The surface this binder covered is formed by two helical stretches and their neighboring loops on a DUF2795 domain-containing protein from Cupriavidus. One stretch offers a proline and an isoleucine near basic side chains; the other offers a proline and an alanine flanked by acidic ones.

The target sequence: MTTRTKQDHGTRSQAGEQGGKSGGGEDTGMPNPIELQRALKGVDYPASRDQLLDKAREAGADASITEALEGIPDREYEDPAQVSEAVAHKR

The starting design, an 80-residue minibinder: SKKKEIIKKLKDIAKDIIKTSKDPNKAIEEFQYEYKQFLKDVKKELDPETIKEIRSAFNDIFNELIDYLEDNLKKKKKKQ

Here is the predicted structure of the unmutated complex.
Amino acid sequence: MTTRTKQDHGTRSQAGEQGGKSGGGEDTGMPNPIELQRALKGVDYPASRDQLLDKAREAGADASITEALEGIPDREYEDPAQVSEAVAHKR
Amino acid sequence: SKKKEIIKKLKDIAKDIIKTSKDPNKAIEEFQYEYKQFLKDVKKELDPETIKEIRSAFNDIFNELIDYLEDNLKKKKKKQ
């Protein structure tokens, strides 16, 4: 038991190129960025998380979008780009 | 006129992304990234009122881009 080298950085993580990341009908937890932003059309920036949620619900956004918005930091967002970035980094 | 130049640049970037992008989701990220870079530069040069107008113009252009990309997505999801 002299070997403690459990440090093998897998060469996996390079997932961006295999367009097969489609989990199909699974809940990947990641909403479509275009649908997210469509649901937020007309938001007056700066906007809080609650205002974004209200707007998305008014637009009839899917649960995946509202759940993603519930997961972003509760702060003011100055433009739609900040919202998309926060959703992508949720957790 | 600085405002008009920036808004025209944003429109040009959106058009270029539409022509060259194969992935609508990446197109959105590219446009948002370019916009953020522009804001960083212009915040030091322009007054807050002009920055507000630029943000408003970005939102308009962004919404048009979203409409265009969404239409392409719907056509792909439409059954044959």
């Amino acid at each position: 038991m002299t070997t403690r080298t459990k440090q093998d950085h897998g060469t996996r993580s390079q997932a961006g190129e295999q367009g097969g990341k489609s989990g199909g009908g699974e809940d990947t937890g990641m909403p479509n960025p275009i649908e997210l932003q469509r649901a937020l059309k007309g938001v007056d920036y700066p906007a809080s998380r609650d205002q974004l949620l209200d707007k998305a619900r008014e637009a009839g956004a899917d649960a995946s979008i509202t759940e993603a918005l519930e997961g972003i930091p509760d702060r003011e967002y100055e433009d739609p780009a900040q919202v998309s970035e926060a959703v992508a980094h949720k957790r | 006129s600085k405002k008009k130049e920036i808004i025209k640049k944003l429109k040009d970037i959106a058009k270029d992304i539409i022509k060259t992008s194969k992935d609508p989701n990446k197109a959105i990220e590219e446009f948002q990234y370019e916009y953020k870079q522009f804001l960083k530069d212009v915040k030091k040069e322009l007054d807050p009122e002009t920055i507000k107008e630029i943000r408003s113009a970005f939102n308009d252009i962004f919404n048009e881009l979203i409409d265009y990309l969404e239409d392409n997505l719907k056509k792909k999801k439409k059954k044959q």

Every structure and outcome here was computed, and none was measured. The binder met the target with its second and third helices. Each mutant carried one substitution and was compared with the parent, the best design so far, which was replaced only when a mutant improved on it.

The leucine 73 to asparagine mutant was predicted to bind about as well as the parent. On helix 3, Leu73 had rested against target Ile34. The mutant could not be placed reliably on the target, so its contacts offered no explanation.

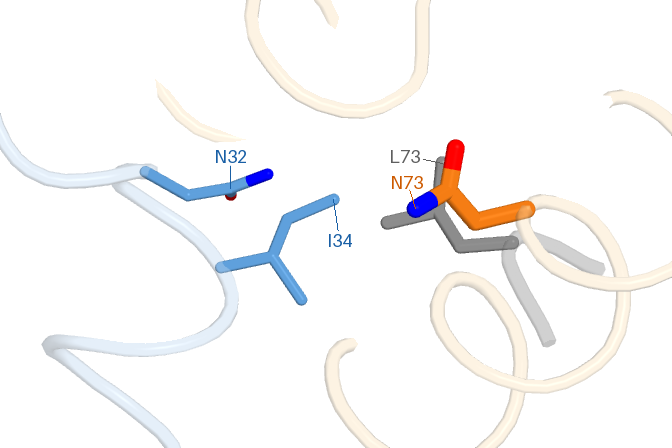
Leucine 73 to asparagine, overlaid on the parent's pose near target Asn32 and Ile34, with the old side chain gray, the new one orange and target residues blue. The close-ups each come from a single predicted structure, whose polar contacts are dashed; only those that persist from model to model count as bonds in the text.

Lysine 36 to arginine came out level with the parent in computed binding. Lys36, on helix 2, had formed a salt bridge with target Glu85. Arginine keeps the positive charge, but the pose was too uncertain to show whether the bridge survived.

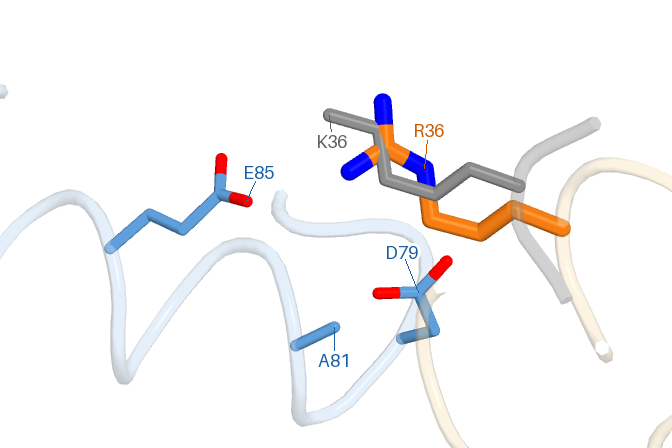
Lysine 36 to arginine, with target Asp79, Ala81 and Glu85.

Leucine 39 to methionine seemed inconsequential for predicted binding. This helix 2 leucine had only grazed target Asp79, and methionine found no lasting partner. Binder Asn59 gained a contact with target Pro80, to no evident benefit.

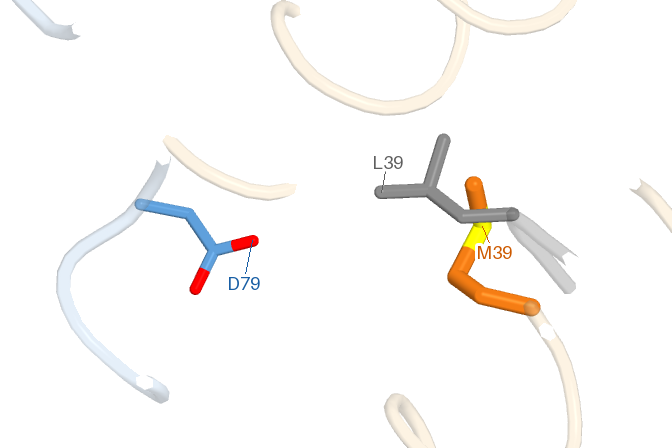
Leucine 39 to methionine, with target Asp79.

According to the prediction, aspartate 67 to glutamate made the binder no better or worse at holding the target. Both acids reached from helix 3 to form a salt bridge with target Lys41, suggesting that either length served. Binder Phe58 also picked up a contact with target Asp79.

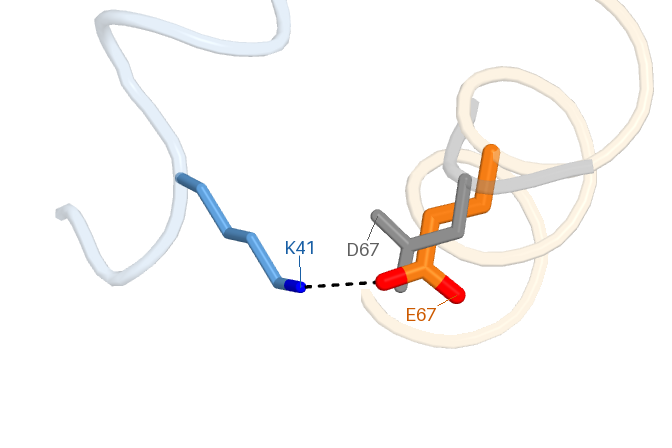
Aspartate 67 to glutamate, with target Lys41.

With asparagine 25 changed to aspartate, recognition of the target was expected to continue much as before. The similarly shaped side chains both lay against target Pro33 from helix 2. Binder Ile28, Phe58 and Asn59 gained contacts with target Pro33, Asp79 and Pro80, respectively, without shifting the result.

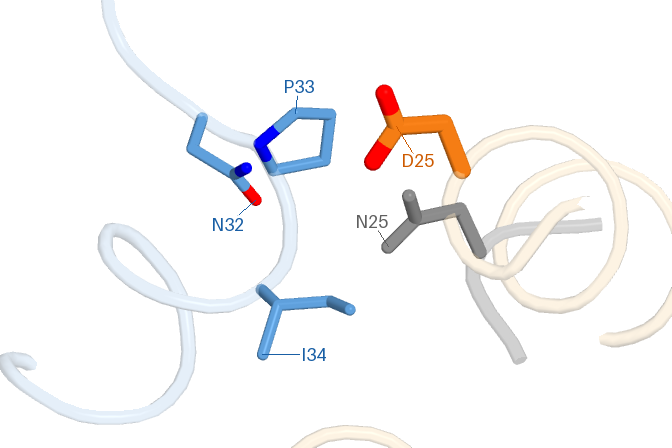
Asparagine 25 to aspartate, with target Asn32, Pro33 and Ile34.

Grafting phenylalanine 38 to isoleucine onto the parent greatly improved its predicted grip, and this mutant became the parent. Neither side chain at this helix 2 position made sustained contact with the target. Elsewhere, binder Asn59 met target Pro80, while binder Pro24 left target Ile34. The Asn59 contact had also appeared in neutral mutants, so the contacts did not explain the gain. Perhaps the smaller hydrophobic residue let the binder's helices settle differently.

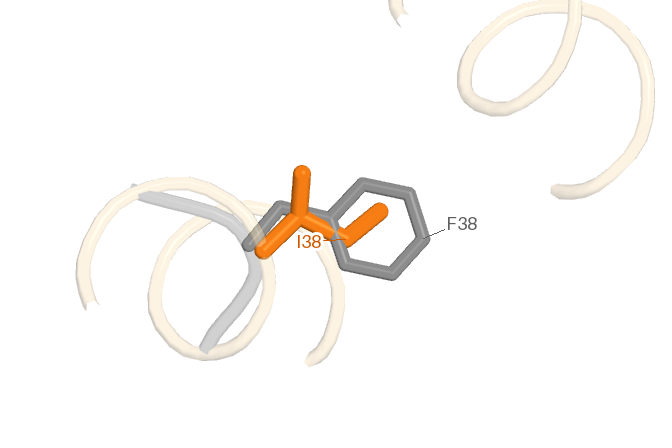
Phenylalanine 38 to isoleucine, with the old binder overlaid on the new pose and no target residue close enough to draw.

The glutamate 29 to aspartate mutant probably bound about as well as its parent, going by the prediction. Long or short, the acid on helix 2 merely brushed target Pro33.

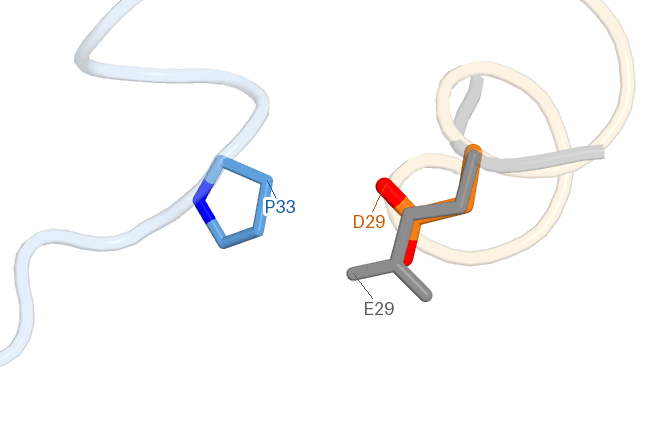
Glutamate 29 to aspartate, with target Pro33.

Compared with the parent, phenylalanine 58 to leucine was strongly negative for computed binding. The helix 3 ring had covered target Pro80 and Ala81, whereas leucine held no steady contact. Binder Tyr35 lost its hydrogen bond and Arg55 its salt bridge to target Asp79, and binder Asn59 left target Pro80. A new salt bridge from binder Lys43 to target Glu78 did not compensate. Aromatic faces sit well against proline, and this one likely steadied the surrounding interactions.

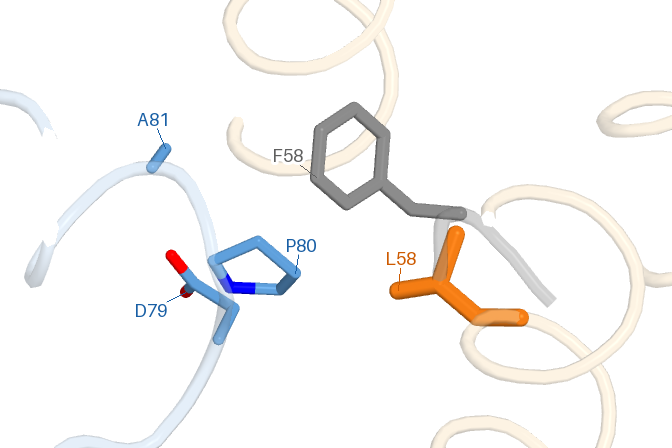
Phenylalanine 58 to leucine, with target Asp79, Pro80 and Ala81.

Asparagine 63 to histidine appeared favorable to predicted binding and was carried forward. On helix 3, Asn63 had leaned on target Lys41; histidine kept that contact and also reached target Gln37. Its broader, still polar ring plausibly covered this polar patch better, even though binder Asn25 lost its packing against target Ile34.

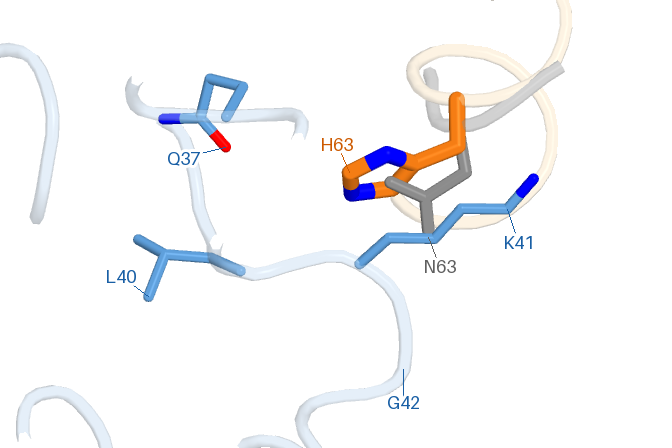
Asparagine 63 to histidine, with target Gln37, Leu40, Lys41 and Gly42.

In the prediction, arginine 55 to asparagine made the binder far worse at holding the target. From helix 3, Arg55 had lain along target Glu78 and formed salt bridges with it and Asp79. Short, neutral asparagine scarcely reached Glu78, and binder Asn25 lost a hydrogen bond to the backbone of target Ile34. The acidic loop apparently needed a long, positively charged partner.

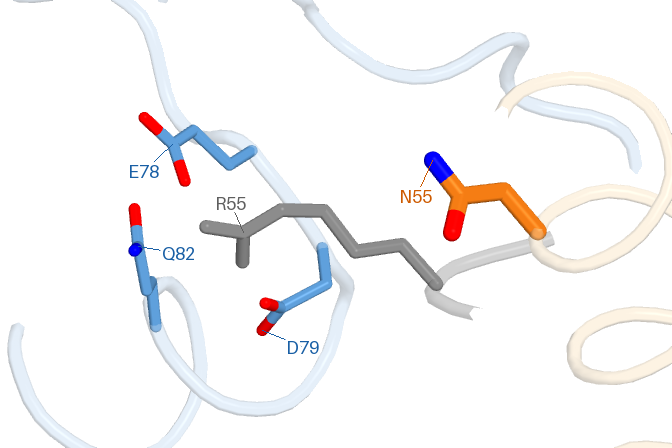
Arginine 55 to asparagine, with target Glu78, Asp79 and Gln82.

With glutamate 29 changed to arginine, recognition was predicted to stay about the same. Neither residue engaged the target consistently from this spot on helix 2, which may be why even a charge reversal was tolerated.

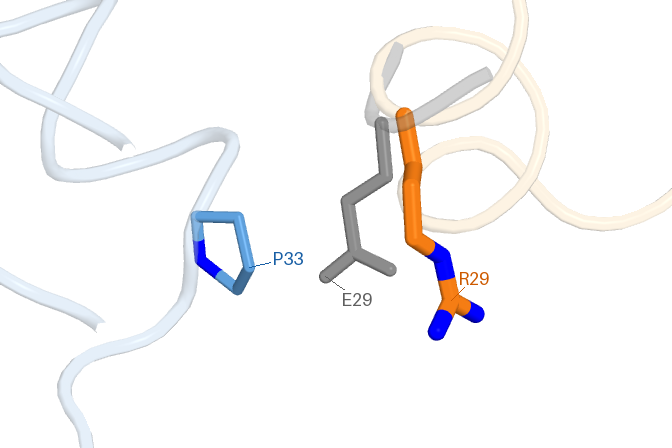
Glutamate 29 to arginine, with target Pro33.

Introducing glutamate 70 to aspartate left the parent's modelled grip essentially unchanged. Glu70, on helix 3, had pressed against target Ile34 and Arg38 and formed a salt bridge with the latter, but it also sat near the like charge of target Glu35. Aspartate kept the bridge while losing both the packing and the repulsion, possibly an even trade. Binder Asn25 gained a hydrogen bond to target Asn32, and binder Asn25 and Ile66 settled against target Ile34.

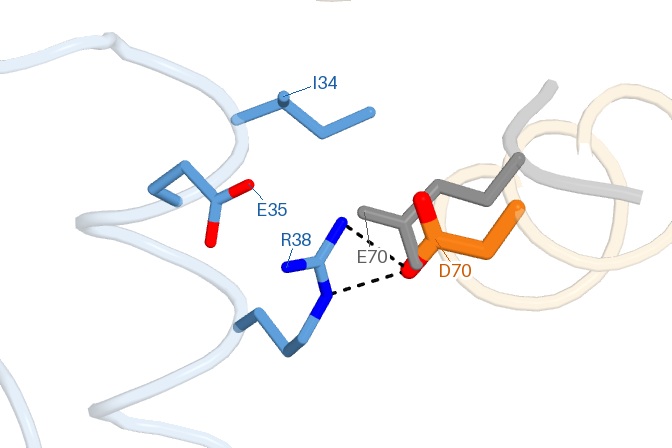
Glutamate 70 to aspartate, with target Ile34, Glu35 and Arg38.

The glutamate 70 to leucine mutant was predicted to bind better and became the parent. Leucine gave up the salt bridge but stayed against target Ile34 and Arg38, with no charge to repel target Glu35. Binder Asn25 and Ile66 made the same gains as in the aspartate mutant, so those alone could not explain the improvement. More likely, a nonpolar side chain suited the target's isoleucine and the hydrocarbon stem of its arginine better than either acid did.

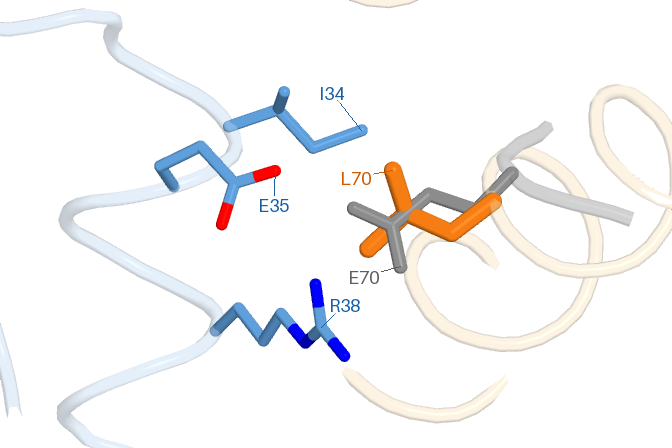
Glutamate 70 to leucine, with target Ile34, Glu35 and Arg38.

Lysine 36 to glutamine was flat for computed binding. The helix 2 residue exchanged its salt bridge with target Glu85 for contact with target Ala81, and binder Lys74 no longer sat near the like charge of target Arg38. The bridge therefore looked replaceable.

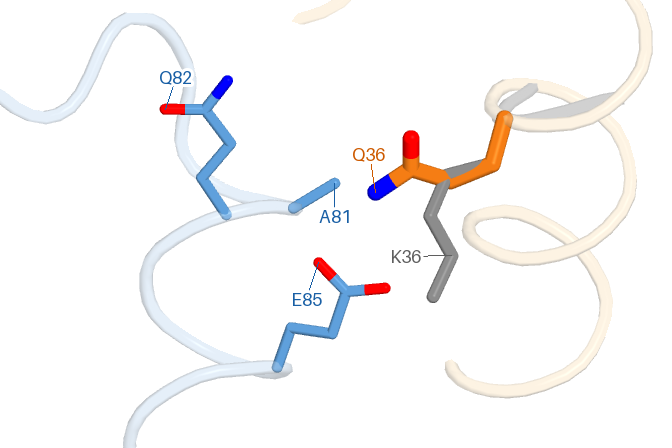
Lysine 36 to glutamine, with target Ala81, Gln82 and Glu85.

Histidine 63 to glutamine seemed unfavorable to predicted binding, so histidine stayed. Like the original asparagine, glutamine touched target Lys41 but missed Gln37, supporting the idea that the ring helped by spanning both. Relief of the repulsion between binder Lys74 and target Arg38 did not make up the loss.

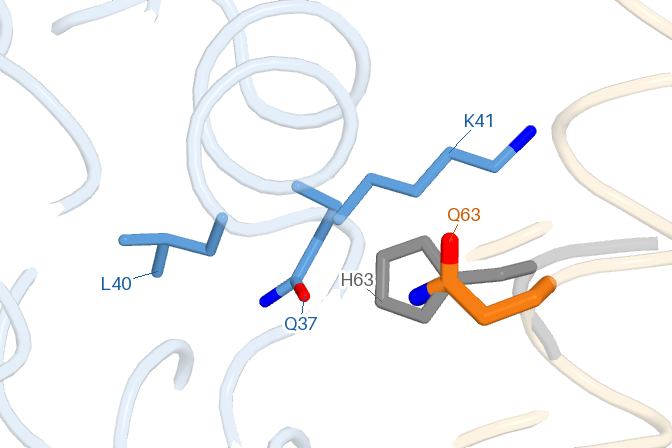
Histidine 63 to glutamine, with target Gln37, Leu40 and Lys41.

By the prediction, serine 56 to arginine left the binder no better or worse at holding the target. Ser56, on helix 3, had no regular partner there, and the much longer arginine only skimmed target Tyr45.

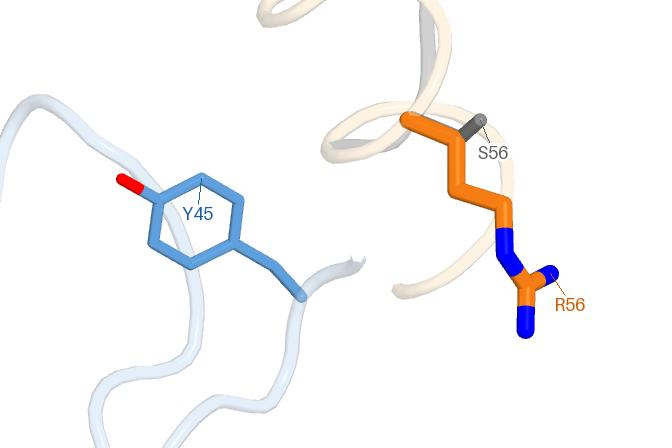
Serine 56 to arginine, with target Tyr45.

After glutamate 45 was changed to arginine, recognition was expected to continue unaltered. This helix 2 position made no stable contact with the target, whichever charge it carried.

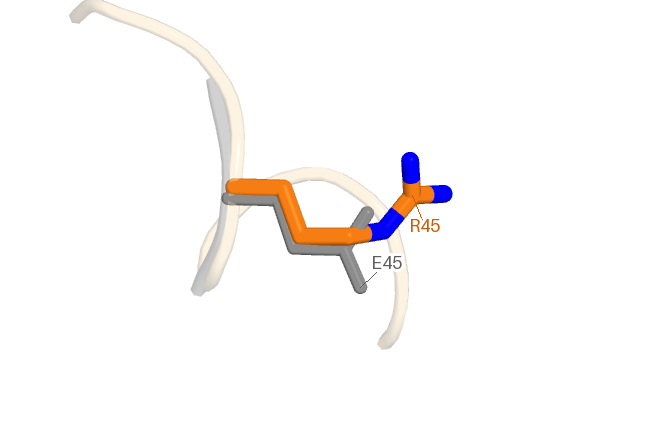
Glutamate 45 to arginine, with no target residue close enough to draw.

Grafting lysine 75 to leucine onto the parent left its predicted grip about where it was. Neither residue held on to the target from this part of helix 3, so the added hydrophobic surface presumably had nothing to cover.

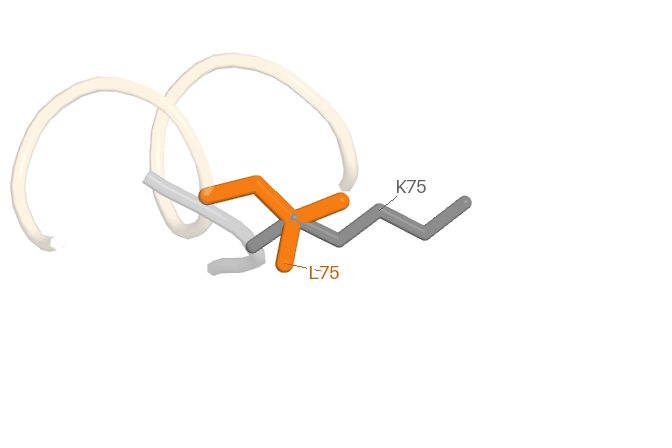
Lysine 75 to leucine, with no target residue near enough to show.

The best design combined phenylalanine 38 to isoleucine, asparagine 63 to histidine and glutamate 70 to leucine. It was predicted to bind far better than the starting design, with a confidently modelled interface.

Its sequence: SKKKEIIKKLKDIAKDIIKTSKDPNKAIEEFQYEYKQILKDVKKELDPETIKEIRSAFNDIFHELIDYLLDNLKKKKKKQ

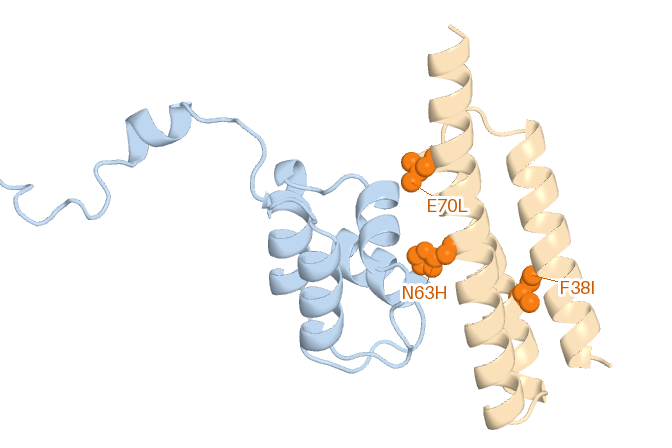
The final complex, with the target pale blue, the binder pale orange and the side chains that differ from the start as orange spheres.

Against this target, the predictions favored an aromatic ring at binder position 58, over target Pro80 and Ala81, and a long cation at position 55, beside target Glu78 and Asp79. Along the other target helix, they favored histidine at binder position 63, spanning target Gln37 and Lys41, and a nonpolar residue at binder position 70, against target Ile34 and Arg38. Either acid at binder position 67 paired with target Lys41. Isoleucine was strongly preferred to phenylalanine at binder position 38, apparently for an indirect reason. Binder Ile28, Gln32, Tyr35, Asn59, Phe62, Ile66 and Leu69 also lined the interface, but were never varied.

The substitutions to avoid, by these predictions, were those that removed the ring at binder position 58 or 63, or the reach and charge at 55. An acid at 70 was also the poorer choice despite its salt bridge, perhaps because it either crowded target Glu35 or was too short to pack. The substitutions tried at binder positions 25, 29, 36, 39, 45, 56, 73 and 75 made little difference to predicted binding.